# Mutating a nanobody against a Legionella BRCT domain-containing protein

Target, the Legionella BRCT domain-containing protein: MVRFHLPAQKPYHTLDALEFSEKTFHLLGNFRSCKTKKEFGERIENLGGKIRGEGQTKNLNFKNTDYFVVGDNHYKEGQNGNKISRVDSYNSRHAPQEQIPKISESHCNELMEKYLQLKPK

Starting nanobody (numbered sequentially, as is the target): QVQLQESGGGLVQPGGSLRLSCAASGLTFLFNVVSWYRQAPGKERELVATTYFGSSETQYADSVKGRFTISRDNAKNTVSLQMNSLKPEDTAVYYCNLARRLRGEVEQYWGQGTQVTVSS

Every structure and every effect on binding described here is computed rather than measured.

1. The nanobody mutation F31Y leaves predicted binding essentially unchanged. In CDR1, either ring rests against target A17, L18 and E19, and the added hydroxyl finds no new partner. The starting nanobody remains the best design so far.

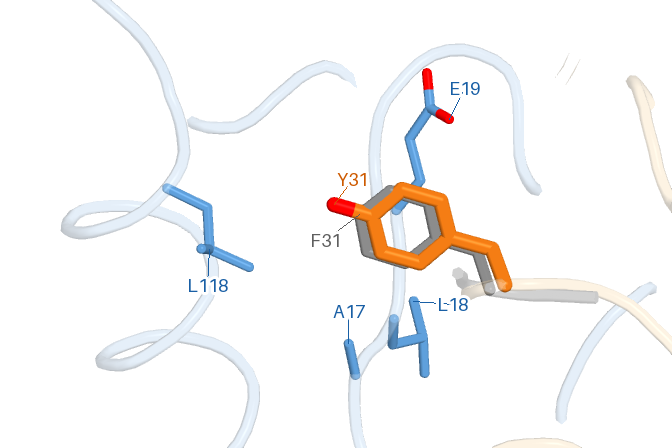
F31Y (old side chain gray, new one orange) beside target A17, L18 and E19 (blue). Only one of the repeated predictions is pictured each time, with dashes for its possible hydrogen bonds; the text counts only contacts that most of the models share.

2. With R101E, predicted binding is greatly reduced. This CDR3 arginine forms a salt bridge with target D66 and hydrogen-bonds to the backbone of target T65, E98 and Q99. The mutant cannot be placed reliably, plausibly because glutamate repels D66 and cannot donate those bonds.

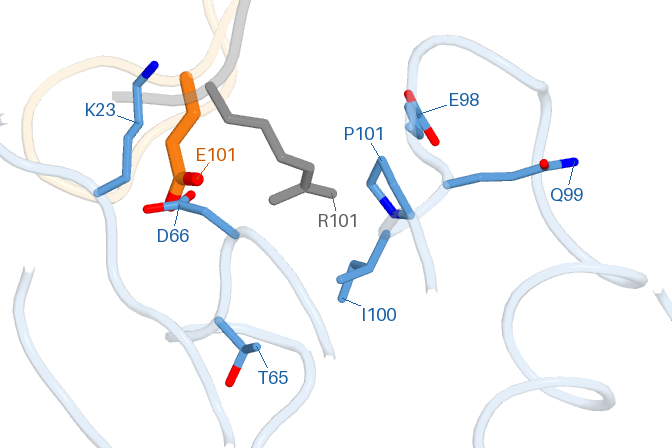
R101E overlaid on the earlier pose, near target T65, D66, E98 and Q99.

3. R101K also sharply reduces predicted binding, leaving no dependable model of the complex. Lysine keeps the positive charge, so charge alone seems insufficient in this design. Arginine's broad guanidinium group may be better at reaching several backbone oxygens at once.

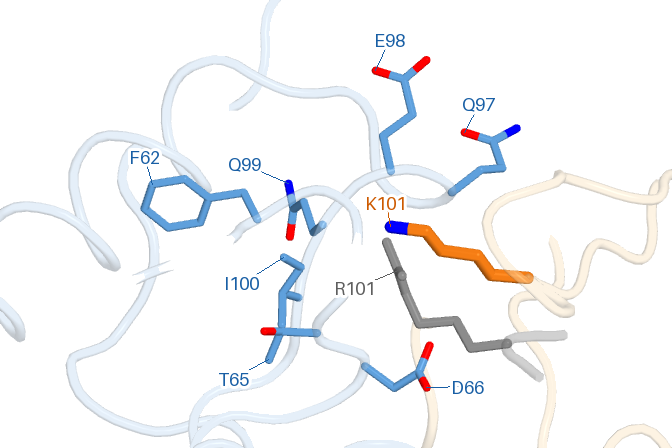
R101K among target T65, D66, E98 and Q99.

4. For F53I+R103E, predicted binding is much reduced and the pose is uncertain. F53 in CDR2 bonds backbone to backbone with target D16, which isoleucine could in principle also do. R103 in CDR3 forms a salt bridge with target E22, so charge repulsion is a likely cause, though neither mutation is tested alone.

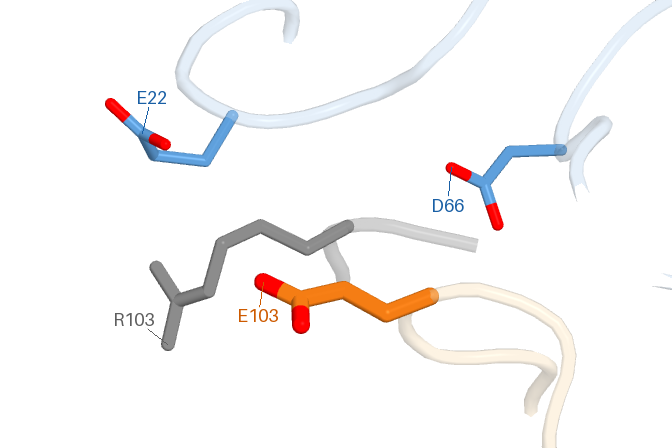
R103E with target E22 and D66.

5. R101D reduces predicted binding severely, and no reliable pose emerges. Like glutamate, aspartate would bring a negative charge toward target D66 and the backbone oxygens that arginine engages. The starting sequence stays.

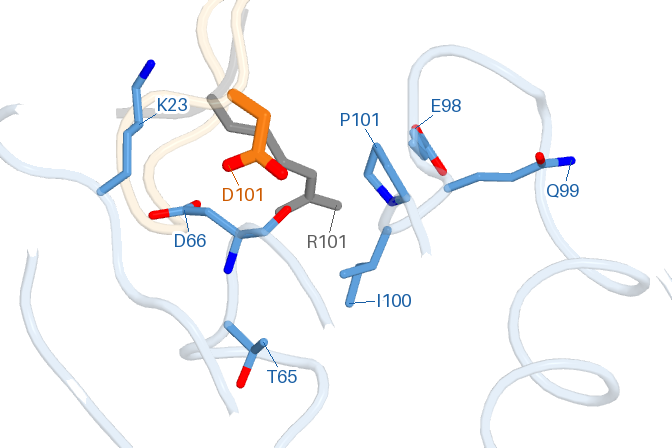
R101D superimposed on the earlier pose, with target K23, T65 and D66.

6. F31Y+Y52M improves predicted binding and becomes the best design so far. Y31 keeps the same neighbours, while CDR2 position 52 trades target H13 for P96, whose nonpolar ring suits methionine. Elsewhere, nanobody L102 gains contact with target E22, and framework R72 loses its salt bridge to target D16. Since F31Y alone is neutral, Y52M probably drives the gain, perhaps with help from Y31.

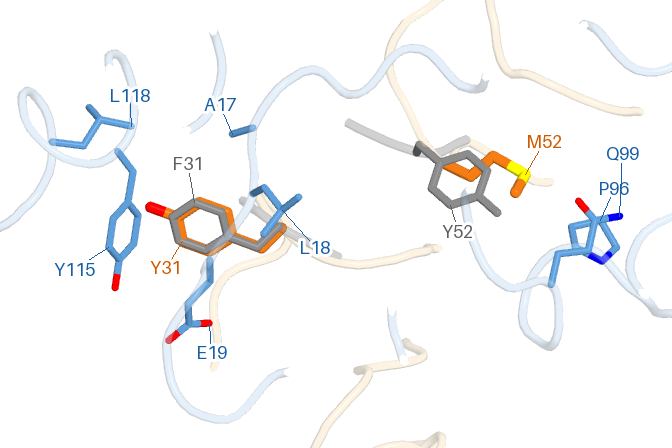
F31Y+Y52M with target A17, L18, E19 and P96.

7. In the Y31H+G54T mutant, predicted binding is greatly reduced, with no trustworthy pose. Histidine offers target A17, L18 and E19 a smaller, more polar ring. G54 in CDR2 only grazes target D16, but threonine could crowd or restrict the loop. Either mutation could be responsible.

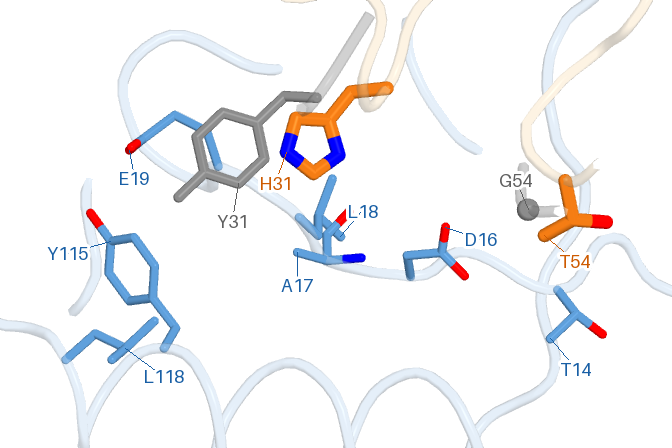
Y31H+G54T near target D16, A17, L18 and E19.

8. Y31R+S56Q reduces predicted binding. R31 hydrogen-bonds to the backbone of target L18 but stops packing against that residue, while position 56 has no stable contact before or after. Nanobody G54, S55 and N74 gain hydrogen bonds, whereas R101 and R103 lose bonds to the backbone of target Q99 and E22, respectively. The new bonds apparently do not repay these losses.

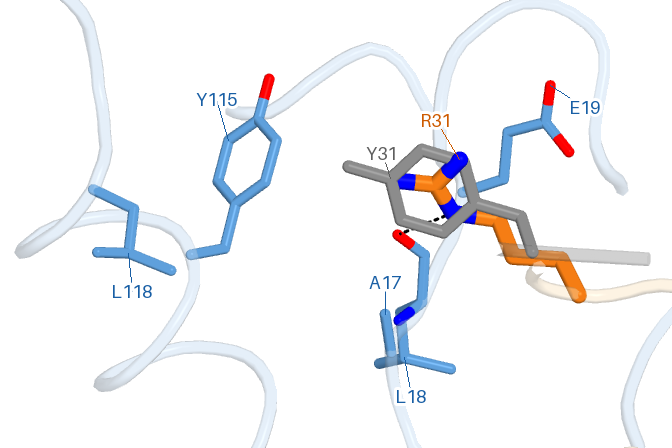
Y31R beside target A17, L18 and E19.

9. With L30G+Y31F, predicted binding is strongly reduced, and the nanobody has no well-defined placement. Phenylalanine and tyrosine are interchangeable at position 31 in the starting design, so suspicion falls on L30G. Glycine removes the side chain that touches target A17 and may loosen CDR1.

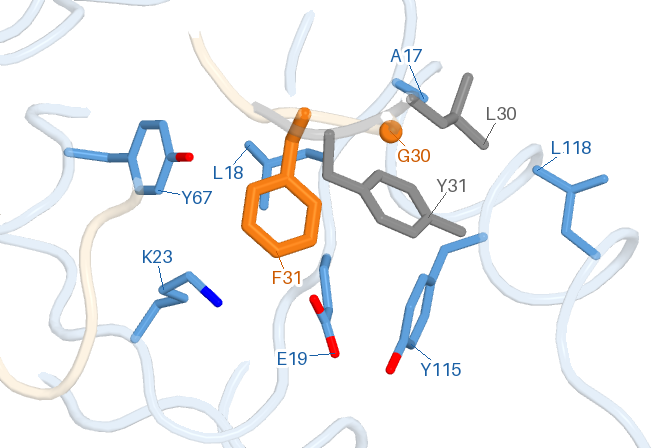
L30G+Y31F laid over the earlier pose, with target A17, L18 and E19.

10. L102R+R103Y gives improved predicted binding, and both CDR3 mutations are carried forward. Position 102 goes from simply touching target E22 to forming the salt bridge that position 103 gives up. Y103 retains the backbone hydrogen bonds to target E22 and D66 and adds packing against target K50. The pair seems to preserve the charge pairing while covering more surface.

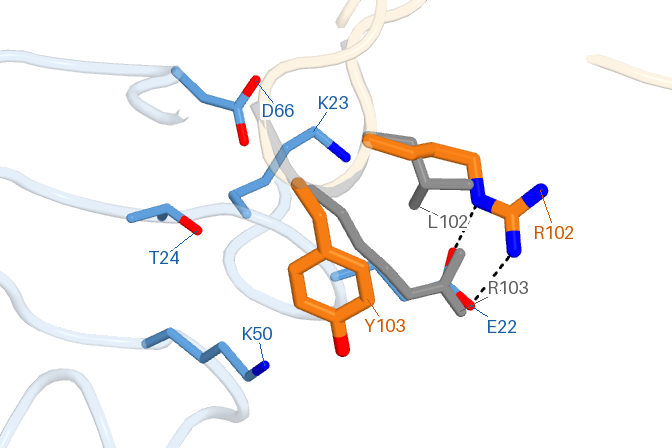
L102R+R103Y with target E22, K50 and D66.

11. T50I+G104M leaves predicted binding far reduced and the pose unresolved. T50 in CDR2 lies against target P96, and the backbone of G104 in CDR3 hydrogen-bonds to target D66. Larger side chains may not fit at one or both sites, but their effects cannot be separated.

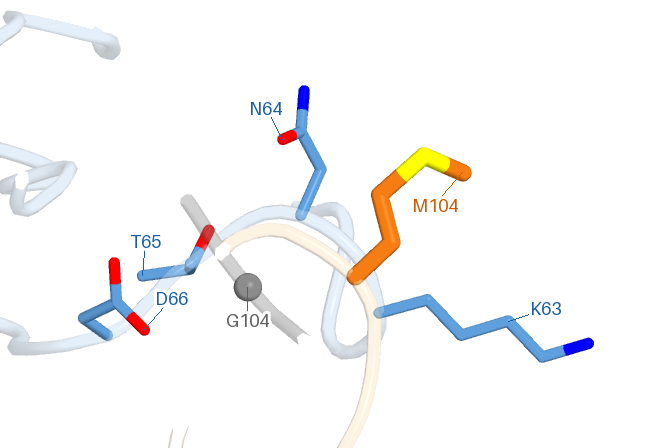
G104M near target K63, N64, T65 and D66.

12. For L30K+E57M, predicted binding is reduced. Lysine still touches target A17, as leucine does. In CDR2, position 57 exchanges a hydrogen bond to the backbone of target T14 for packing on target H13. That exchange, or the new charge at position 30, may account for the drop.

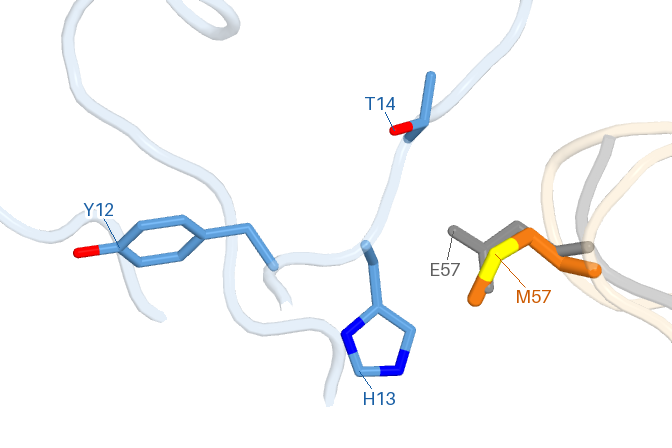
E57M beside target Y12, H13 and T14.

13. With R101K+Y103H, predicted binding is about unchanged, and neither mutation is kept. K101 loses the salt bridge to target D66 and bonds to the backbone of target Q99 instead of T65. H103 keeps tyrosine's contacts, adding packing on target K23 and a hydrogen bond to target T24. Compare mutant 3, where R101K is very costly: H103, or mutations adopted since then such as L102R, may compensate here.

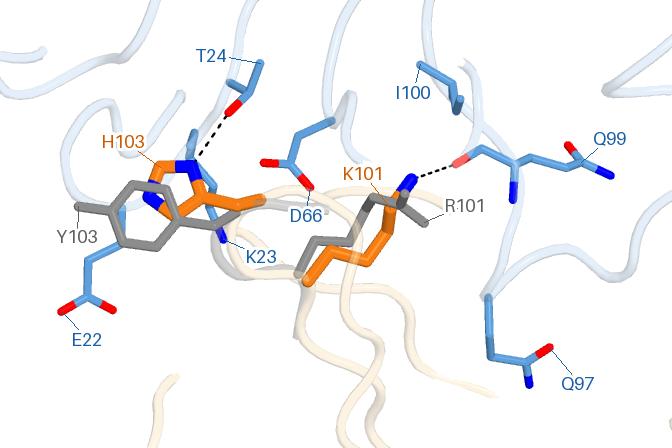
R101K+Y103H among target E22, K23, T24, D66 and Q99.

14. V33L improves predicted binding and joins the best design so far. Valine at this CDR1 position reaches only target Q97, while the longer leucine also covers P96, a likely source of the gain. CDR2 adjusts too: F53 leaves target L15 and P101 for Q97, and G54 gains a backbone hydrogen bond with target A17.

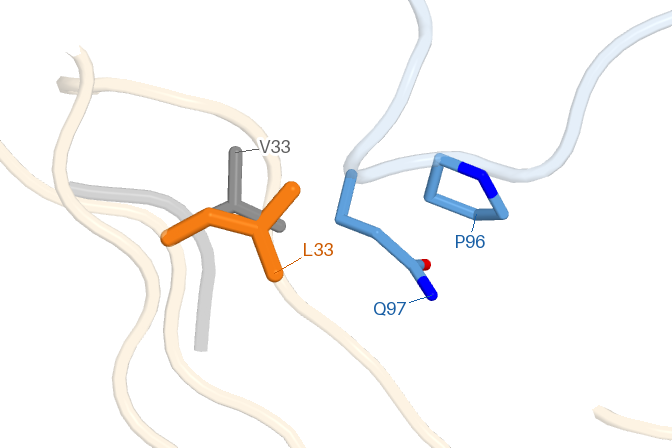
V33L with target P96 and Q97.

15. G54F greatly reduces predicted binding. Glycine's backbone hydrogen bonds with target D16 and A17 give way to phenylalanine packing on target H13. Nanobody F53 also moves from target Q97 to H13, and nanobody S56 loses its bond to target D16. The bulky ring probably stops CDR2 from lying close along the target's backbone.

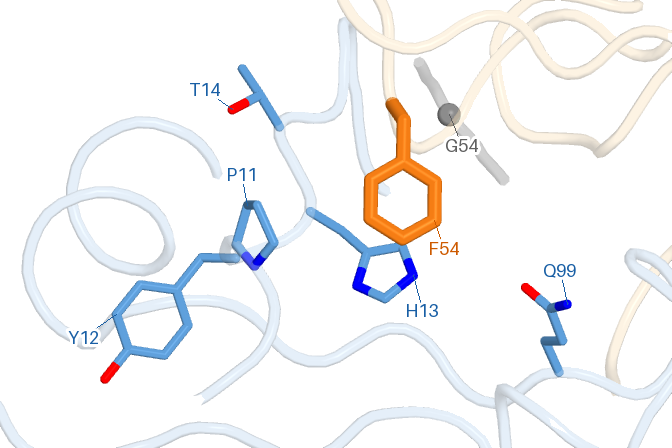
G54F near target Y12, H13 and T14, with the earlier nanobody laid onto the new pose.

The best design overall is mutant 14, which carries F31Y+V33L+Y52M+L102R+R103Y. Its predicted binding is greatly improved over the start, and its interface is modelled with confidence.

Final sequence: QVQLQESGGGLVQPGGSLRLSCAASGLTFLYNLVSWYRQAPGKERELVATTMFGSSETQYADSVKGRFTISRDNAKNTVSLQMNSLKPEDTAVYYCNLARRRYGEVEQYWGQGTQVTVSS

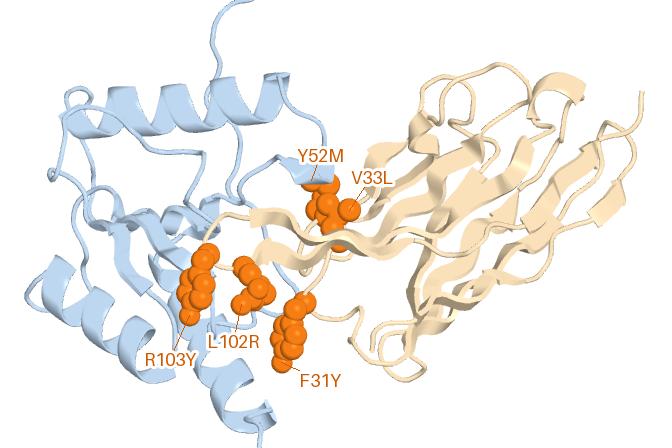
The final complex, with the target pale blue, the nanobody pale orange and the mutated side chains as orange spheres.

For this target, the predictions favor a CDR3 that meets acidic residues with positive charge. Nanobody R101 pairs with target D66, and R100 and R102 pair with target E22, while the backbone of Y103 and G104 adds hydrogen bonds. Arginine is the safest choice at 101, since lysine is tolerated in only one of two settings. With R102 present, a ring at 103 fits against target E22 and K50.

The predictions also favor packing on two other patches. Target A17, L18 and E19 suit phenylalanine or tyrosine at nanobody position 31, with L30 alongside. Target P96 and Q97 suit leucine at 33 and probably methionine at 52, supported by nanobody T50, F53 and a hydrogen bond from framework Y37. Glycine at 54 appears to let CDR2 pair with the target's backbone.

The clearest things to avoid are an acid at nanobody position 101 and bulk at 54. Evidence from double mutants alone also argues against an acid at 103, glycine or lysine at 30, histidine or arginine at 31, methionine at 57, and larger side chains at 50 or 104.